# Designing a nanobody against an ASCH domain-containing protein

The target was an ASCH domain-containing protein from Lactobacillaceae: MNPAVYFEQAKQVLNLPADAKLTSAYKFGDQAEQTNQLGALVVAGTKTATASAADLYEADEPLPQVGEYDVVLDANDEPLCVTKTDSVTIKPFSEVDATHAYREGEGDRSLAYWRQVHQDFFEAEYQEMGRKFDLEQAPIVLEQFHVIYPVKSEVSDFSD

The starting nanobody, numbered sequentially along its chain, was: QVQLQESGGGLVQAGGSLRLSCAASGRTYSIYAMGWFRQAPGKEREFVAAIKLAYDYTKYVDSVKGRFTISRDNSKNTVYLEMNSLKPEDTAVYYCGAGTNKLLSSAVPSGYDYWGQGTQVTVSS

Predicted starting complex, target first:
């Protein structure tokens, strides 16, 4: 389904303002299996955060904004859900805490797991840009979000 | 799942202009960024320009600022690179890329999952 059409359905079901707009449609990860695993974590409410390197934004480039709506896609570009951005903060990499790591929902959800994965990721990304990743001071954009659509009509929708 | 086709390359005299096009087809809904890279003989592939489709944010390598403009059509399936005041050092194969992960940089090749075959731009002195 076209993500714009999917978002319009969400607007009607949720009675969102007429001027509510879809900011982006995107998928997590760079491999189909990872994309589907991370997307499933978002749909389940396990993954409610993500991180990116503030140094890699240009000075005039918009950061994510609180209140933005996005569509998360699976590996086949099919909509999984609509999210709403709840917070956007910037912290030095060394100050990213266990609460953020838990909200990212990856692996065992520990800070140690999060730091290892993201250190490896950011070091590779910075090196490709000809820059050195600073483990202490590199500014990290921390986003929190939640699923607003599909609406969870009952808690038992995930019945055992 | 995404196919990219560049067009509009060719031979032009220094100071001239060209317009490159990159048409995306297939499963295009997750395209977050489109970009242009170039590779001259004996050199590494170099970032030229990118557009992030959220906010239509554009960025350029310094050597082309003020001379090149990246834009897209309303369908978001085609991006353009308007190249003005061309110099012999702009001679290269120009590649279009499409990236689907919003957390990756649009200024590096690893931010792009799909690539076109390239179009040759030759600027004669």
């Amino acid at each position: 389904m076209n993500p714009a059409v999917y978002f319009e359905q969400a607007k009607q079901v949720l009675n969102l303002p007429a001027d509510a707009k879809l900011t982006s449609a995107y998928k997590f990860g760079d491999q189909a299996e990872q994309t589907n695993q991370l997307g499933a974590l978002v749909v389940a409410g396990t993954k409610t955060a993500t991180a990116s390197a503030a140094d890699l934004y240009e000075a005039d480039e918009p950061l994510p904004q609180v209140g933005e709506y996005d569509v998360v896609l699976d590996a086949n570009d099919e909509p999984l859900c609509v999210t709403k951005t709840d917070s956007v903060t910037i912290k030095p990499f060394s100050e990213v805490d266990a609460t953020h790591a838990y909200r990212e929902g990856e692996g065992d959800r520990s800070l140690a797991y999060w730091r290892q994965v993201h250190q490896d990721f950011f070091e590779a990304e910075y090196q490709e840009m000809g820059r050195k990743f600073d483990l202490e001071q590199a500014p990290i954009v921390l986003e929190q979000f939640h699923v607003i659509y599909p609406v969870k009509s009952e808690v038992s929708d995930f019945s055992d | 799942q995404v196919q990219l086709q560049e067009s509009g390359g060719g031979l032009v005299q220094a100071g001239g202009s060209l317009r490159l096009s990159c048409a995306a087809s297939g499963r295009t809904y997750s395209i977050y960024a489109m970009g242009w890279f170039r590779q001259a003989p004996g050199k590494e592939r170099e970032f030229v320009a990118a557009i992030k489709l959220a906010y239509d944010y554009t960025k350029y390598v310094d050597s082309v600022k003020g001379r090149f403009t990246i834009s897209r059509d309303n369908s978001k399936n085609t991006v353009y690179l308007e190249m003005n005041s061309l110099k012999p050092e702009d001679t290269a194969v120009y590649y279009c890329g499409a990236g689907t992960n919003k957390l990756l940089s649009s200024a590096v090749p690893s931010g792009y999952d799909y690539w076109g075959q390239g179009t040759q731009v030759t600027v004669s002195s």

Every structure and binding effect described here was computed rather than measured.

Round 1. With the swaps Arg27→Ile and Ser110→Asp in the binder, the complex was predicted to form far less readily. Ile27 still lay against target Asp77 but lacked the arginine's hydrogen bond to the backbone of target Asn76. Ser110 had hydrogen-bonded to target Glu128, whereas Asp110 set a negative charge beside it. Repulsion was a plausible cause, though the swaps were not separated. The starting design remained the current lead.

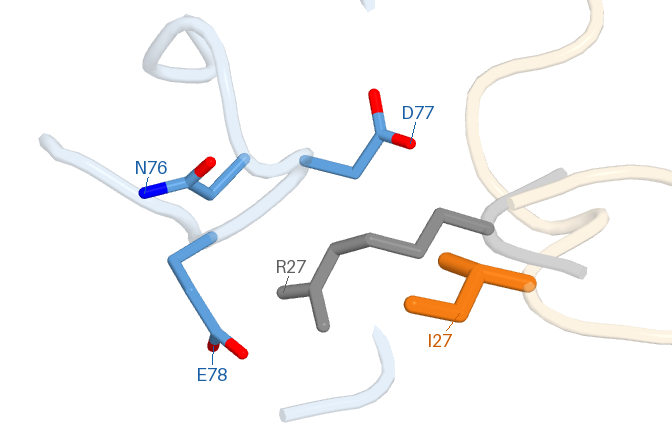
Arg27→Ile near target Asn76, Asp77 and Glu78, with the old side chain in gray, the new one in orange and target residues in blue. Dashes in these pictures mark polar contacts in a single prediction; some don't hold up in repeat predictions, and the text doesn't count them.

Round 2. Tyr57→Leu and Lys102→Ile together hurt predicted binding severely and were dropped. The binder's Tyr57 had rested on target Glu58, Asp60, Glu61 and Pro62 and hydrogen-bonded to Asp60, while its Lys102 had formed a salt bridge with target Glu143. Aliphatic side chains can supply neither polar interaction, but the variant could not be placed reliably on the target, so its contacts were unknown.

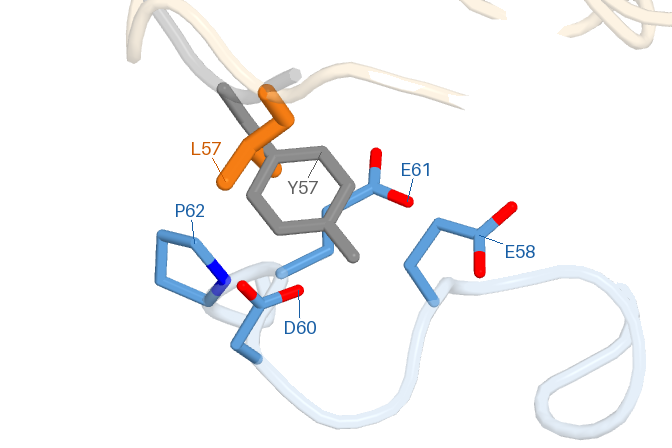
Tyr57→Leu with target Glu58, Asp60, Glu61 and Pro62.

Round 3. For the variant with Tyr55→Trp and Ser110→Thr, binding was expected to be on par with that of the current lead, which stayed in place. Trp55 covered target Thr23 and Pro62 as the tyrosine had, but lost the hydrogen bond to target Glu68. Thr110, which retains a hydroxyl, kept the hydrogen bonds to target Glu128 and added packing there. Either both changes mattered little or they offset each other.

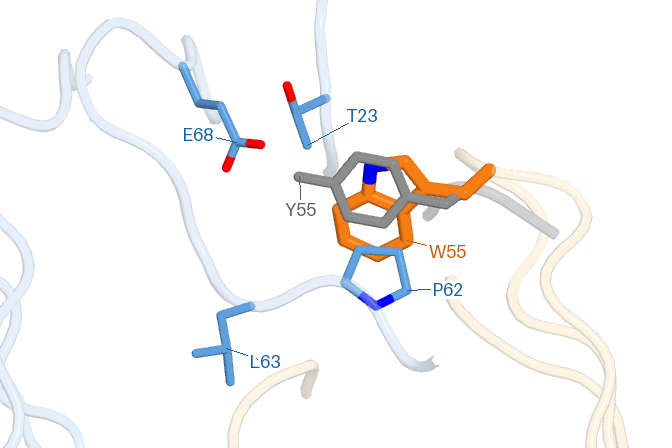
Tyr55→Trp with target Thr23, Pro62, Leu63 and Glu68.

Round 4. Here Asn101→Ser, in CDR3, kept predicted binding steady and was not adopted. The asparagine had hydrogen-bonded to the backbone of target Gly29, and the shorter serine only grazed target Lys27 and Gly29. That bond appeared dispensable in this setting.

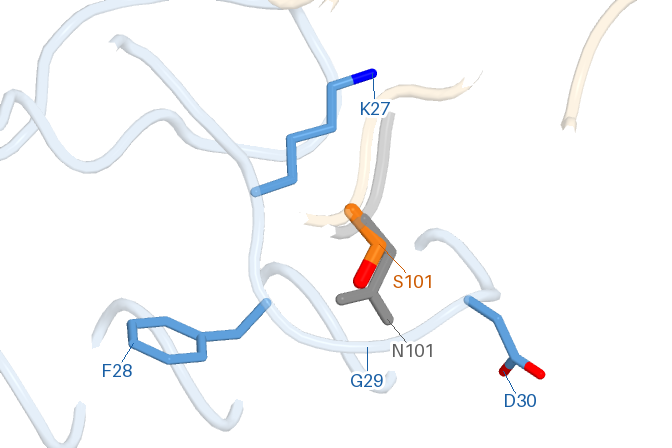
Asn101→Ser beside target Lys27, Phe28, Gly29 and Asp30.

Round 5. For the Ala54→Gln variant, modelled binding persisted essentially unchanged. This CDR2 alanine had scarcely reached target Thr23 and Ser24, while the longer glutamine settled against Thr23. There seemed to be room for a larger side chain but little reward for it, and the current lead stood.

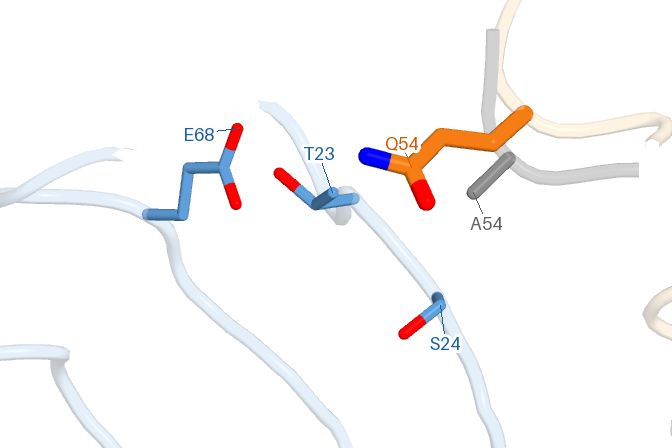
Ala54→Gln near target Thr23, Ser24 and Glu68.

Round 6. Ser110→Asn left the nanobody a roughly equal binder in the prediction and was not kept. Asn110 made no lasting contact with the target, so the serine's hydrogen bonds to target Glu128 were apparently not essential. Their loss alone was therefore unlikely to explain round 1.

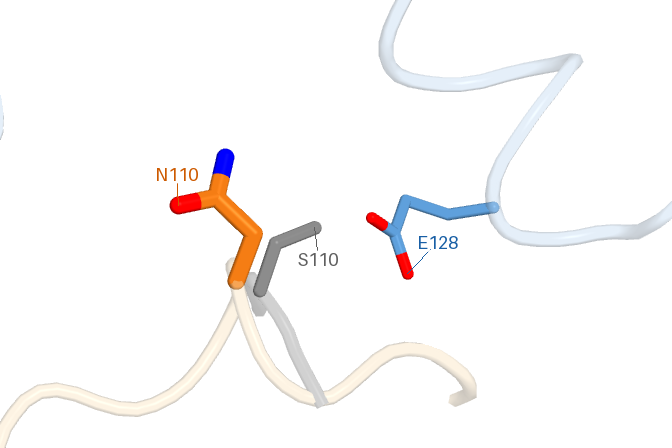
Ser110→Asn with target Glu128.

Round 7. When the binder underwent Leu104→Met, the complex was predicted to form about as readily as before. Both side chains leaned on target Phe121 from CDR3, suggesting that one medium-sized hydrophobic group could stand in for another. The current lead retained its leucine.

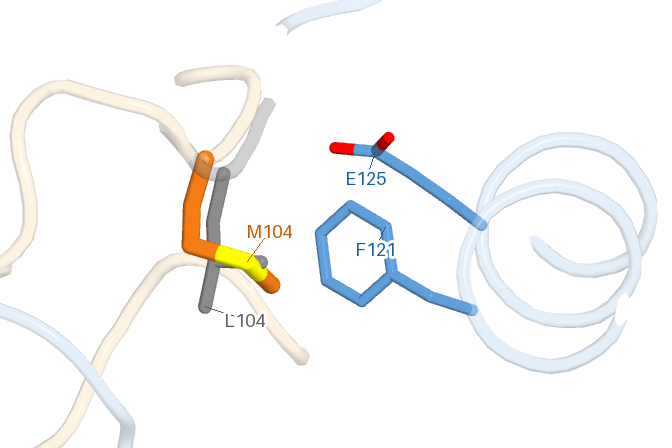
Leu104→Met near target Phe121 and Glu125.

Round 8. The combination of Tyr29→Ser, Lys102→Trp and Ser110→His hurt computed binding greatly and was discarded. It removed the CDR1 ring that had lain on target Asn2 and Pro3, the charge paired with target Glu143, and the hydroxyl bonded to target Glu128. No dependable bound arrangement emerged to show which mattered. The same had happened in round 2, which also replaced the binder's Lys102, hinting that this lysine was important.

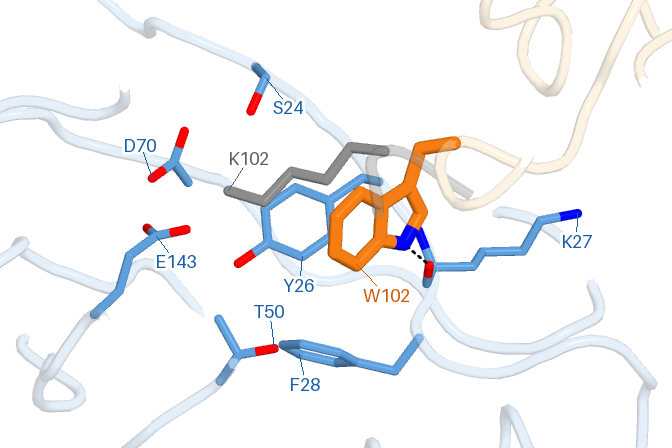
Lys102→Trp among target Ser24, Tyr26, Lys27, Phe28, Thr50, Asp70 and Glu143.

Round 9. For the Leu103→His variant, binding was expected to be stronger than the current lead's. The CDR3 leucine had touched target Phe28 and Thr50. Histidine kept both contacts, reached target Tyr26 and hydrogen-bonded to target Glu143. A side chain able to both pack and hydrogen-bond probably suited this partly aromatic, partly polar site. The variant became the current lead.

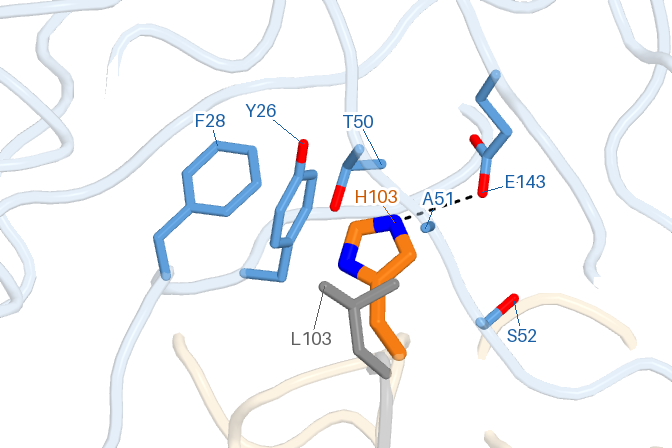
Leu103→His among target Tyr26, Phe28, Thr50, Ala51, Ser52 and Glu143.

Round 10. Here Tyr57→Trp and Leu104→Ile held predicted binding level, and neither was carried forward. Trp57 stayed on target Asp60, Glu61 and Pro62, but gave up the tyrosine's contact with Glu58 and its hydrogen bond to Asp60. Ile104 met target Phe121 as leucine had. Preserving aromatic and hydrophobic character seemed sufficient.

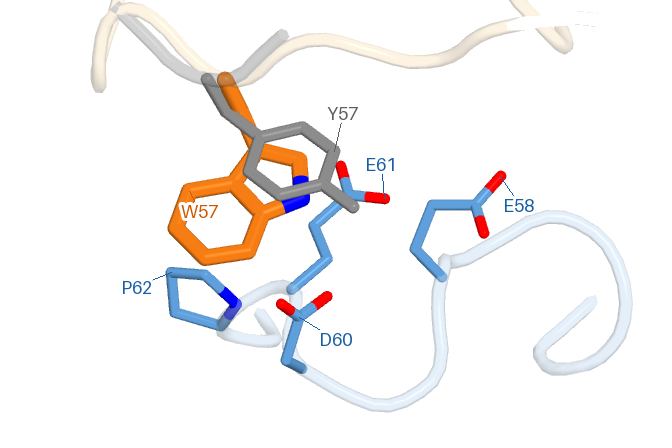
Tyr57→Trp with target Glu58, Asp60, Glu61 and Pro62.

Round 11. With Tyr29→Lys, Thr100→Asp and Tyr114→Gln, modelled binding deteriorated, so the current lead was retained. The binder's Tyr29 had spanned target Met1, Asn2 and Pro3, but Lys29 reached only Asn2. Asp100 kept the threonine's backbone hydrogen bond with target Lys27 and gained a salt bridge to it, yet also sat near the like-charged target Asp77. Gln114 lost a faint contact with target Lys27. Reduced packing and repulsion may have outweighed the new ion pair.

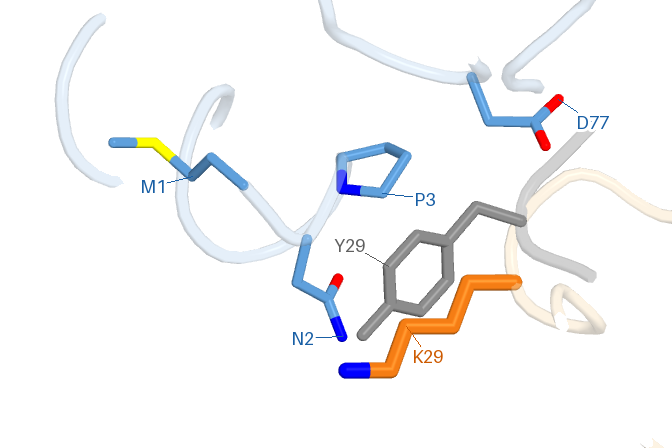
Tyr29→Lys near target Met1, Asn2, Pro3 and Asp77.

Round 12. Tyr29→Thr, His103→Lys and Ser110→Arg left the nanobody a far weaker predicted binder and were rejected. Thr29 held on to target Asn2 alone. Lys103 formed a salt bridge with target Glu143 but lost the histidine's packing against target Tyr26 and Phe28, while Arg110 paired with target Asp30 and Glu128. One reading was that exposed salt bridges, which compete with water, could not repay the lost ring contacts.

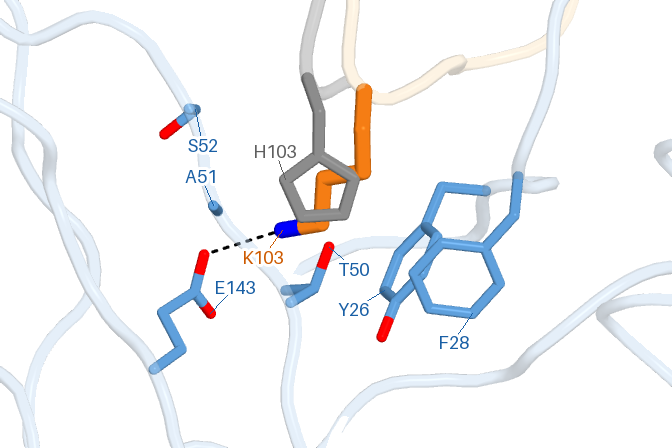
His103→Lys among target Tyr26, Phe28, Thr50, Ala51, Ser52 and Glu143.

Round 13. After Ala54→Pro and Pro109→Tyr, the complex was predicted to form less readily, and both swaps were set aside. Pro54 only brushed target Thr23, where the alanine had packed in the current lead. Tyr109 exchanged the proline's packing on target Glu128 for a backbone hydrogen bond. Because proline restricts the backbone, adding one to CDR2 and removing one from CDR3 may have disturbed either loop.

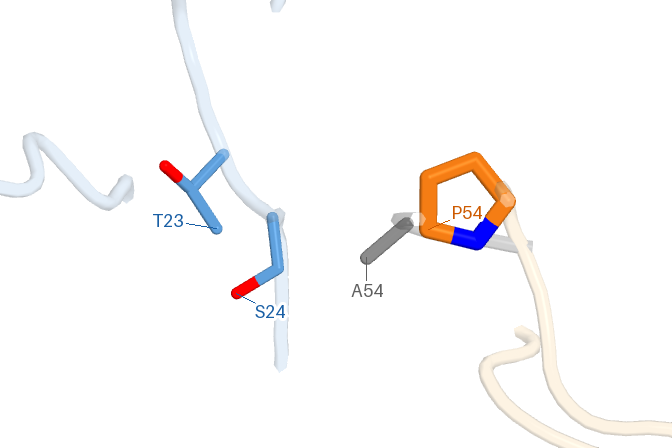
Ala54→Pro beside target Thr23 and Ser24.

Round 14. The pairing of Tyr57→Trp with Thr100→Arg hurt predicted binding and was not kept. Trp57 preserved the tyrosine's contacts and added a hydrogen bond to the backbone of target Asp60. Arg100 gained a salt bridge with target Asp77 but brought positive charge close to target Lys27, mirroring round 11. Since Trp57 had been tolerated in round 10, suspicion fell on binder position 100, where either charge would meet an unfavorable neighbor.

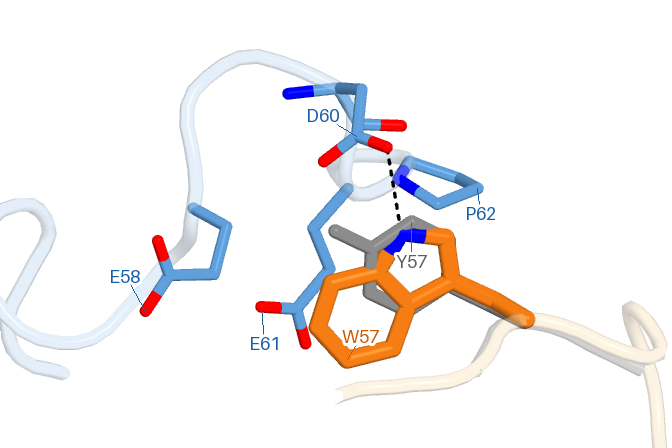
Tyr57→Trp alongside target Glu58, Asp60, Glu61 and Pro62.

Round 15. For the Ser110→Glu variant, binding was expected to be far weaker than the current lead's, and serine stayed. Glu110 lost the hydrogen bonds to target Glu128 and only skimmed target Asp30. Neutral asparagine had shed the same bonds without penalty, so the likelier cause was a negative charge near these acidic target residues. That also fitted the aspartate in round 1.

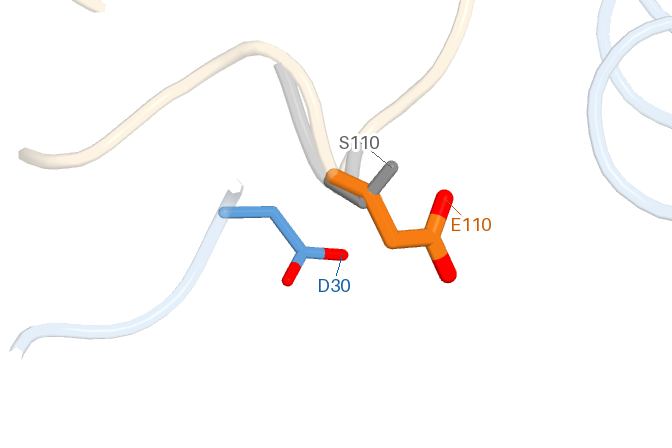
Ser110→Glu near target Asp30, with the old binder laid onto the new pose.

Round 16. Here Arg27→Val and Leu104→Phe raised predicted binding, and both entered the current lead. Val27 kept contact with target Asp77 but gave up the arginine's hydrogen bond to target Asn76 and salt bridge with target Glu78. Phe104 took the leucine's place against target Phe121, where two aromatic rings might fit more closely. Elsewhere, binder Lys102 regained its salt bridge with target Glu143, and binder Val108 reached target Glu125. Neither swap could be credited alone.

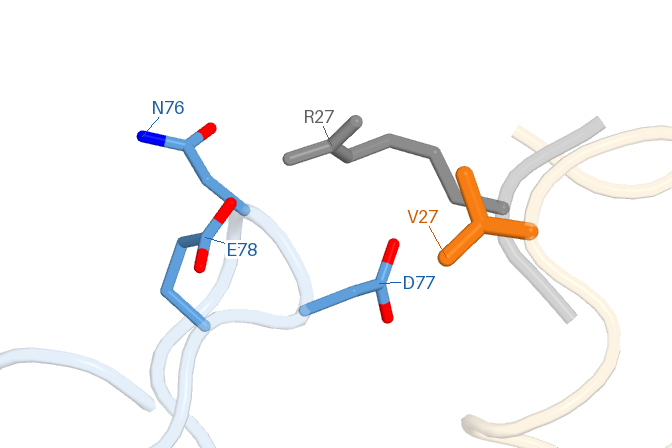
Arg27→Val near target Asn76, Asp77 and Glu78.

Round 17. With Thr58→Pro, Asn101→Ser and His103→Asp, modelled binding improved, and all three were carried forward. Binder position 58 had no stable target contact before or after, and Ser101 kept the asparagine's hydrogen bond to the backbone of target Gly29. Asp103 stayed against target Phe28 and also bonded to the Gly29 backbone, whereas the histidine had most recently bonded to target Thr50. The binder's framework Lys65 gained a salt bridge with target Glu58, and its Lys102 met target Phe28. A closer fit along the target backbone may have helped, as may a stiffer CDR2.

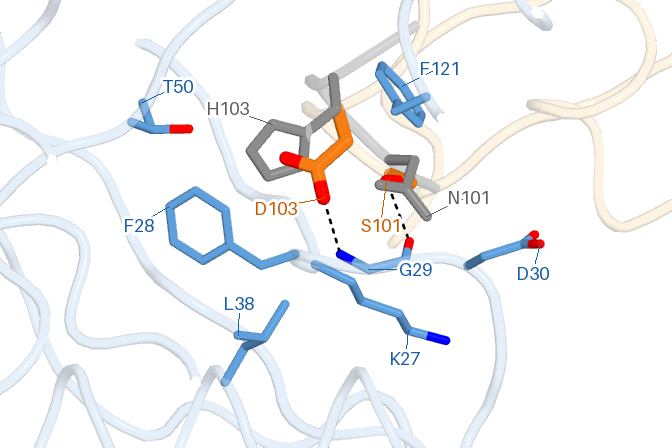
His103→Asp and Asn101→Ser with target Lys27, Phe28, Gly29, Asp30, Leu38, Thr50 and Phe121.

Round 18. Ser101→Asn and Phe104→Leu left the nanobody a weaker binder by prediction and were not adopted. Asn101 still bonded to target Gly29, but Leu104 touched only target Phe121, where phenylalanine had also reached target Asp30. Binder Lys102 lost its backbone hydrogen bond with target Lys27, and binder Asp103 came close to the like-charged target Glu143. Given the neutral exchange at position 101 in round 4, losing the ring was the likelier cause, although the surrounding loop had since changed.

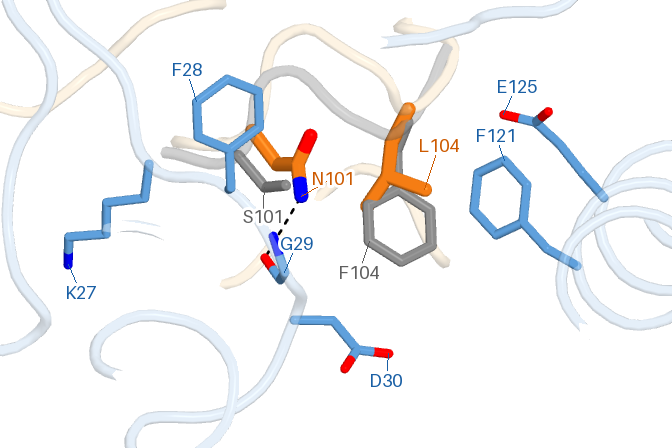
Phe104→Leu and Ser101→Asn with target Lys27, Phe28, Gly29, Asp30, Phe121 and Glu125.

The best design overall came from round 17 and was predicted to bind far better than the start. It carried Arg27→Val, Thr58→Pro, Asn101→Ser, Leu103→Asp and Leu104→Phe.

Its sequence was: QVQLQESGGGLVQAGGSLRLSCAASGVTYSIYAMGWFRQAPGKEREFVAAIKLAYDYPKYVDSVKGRFTISRDNSKNTVYLEMNSLKPEDTAVYYCGAGTSKDFSSAVPSGYDYWGQGTQVTVSS

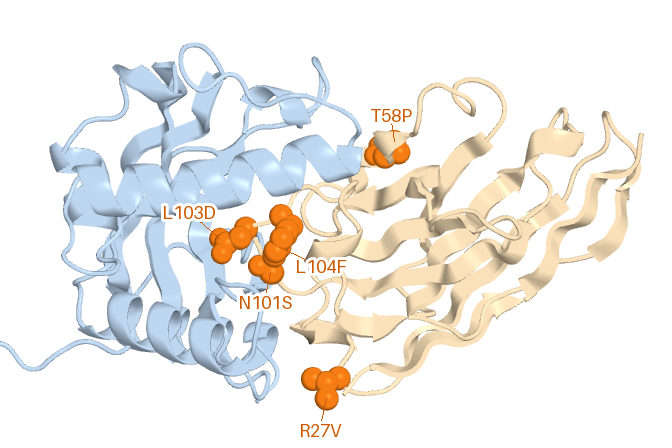
The whole final complex, with the target in pale blue, the binder in pale orange and side chains that differ from the start as orange spheres.

The predictions favored a binder whose CDR3 followed the target from Tyr26 to Asp30. Binder position 100 was best left uncharged between target Lys27 and Asp77, position 101 accepted serine or asparagine, and Lys102 supplied a partner for target Glu143. At binder position 103, the preference was for a compact polar side chain that could hydrogen-bond while resting on target Phe28. Histidine helped on its own, and aspartate as part of a group. Binder position 104 suited a hydrophobic side chain against target Phe121, with phenylalanine in the best designs.

Around that core, the favored designs kept aromatic residues at binder position 29, over the target's N-terminus, and at 55 and 57, around target Pro62. The binder's Lys52, Lys59 and Lys65 faced target Glu58 and Glu61, its Ala107 and Val108 lay on target Met129, and its position 110 suited a small, neutral, polar residue.

The clearest thing to avoid was an acidic residue at binder position 110. Less certainly, since these swaps came in combinations, the predictions disfavored replacing the binder's Lys102 or Tyr29, charging position 100, pairing Ala54→Pro with Pro109→Tyr, and trading ring packing for extra salt bridges.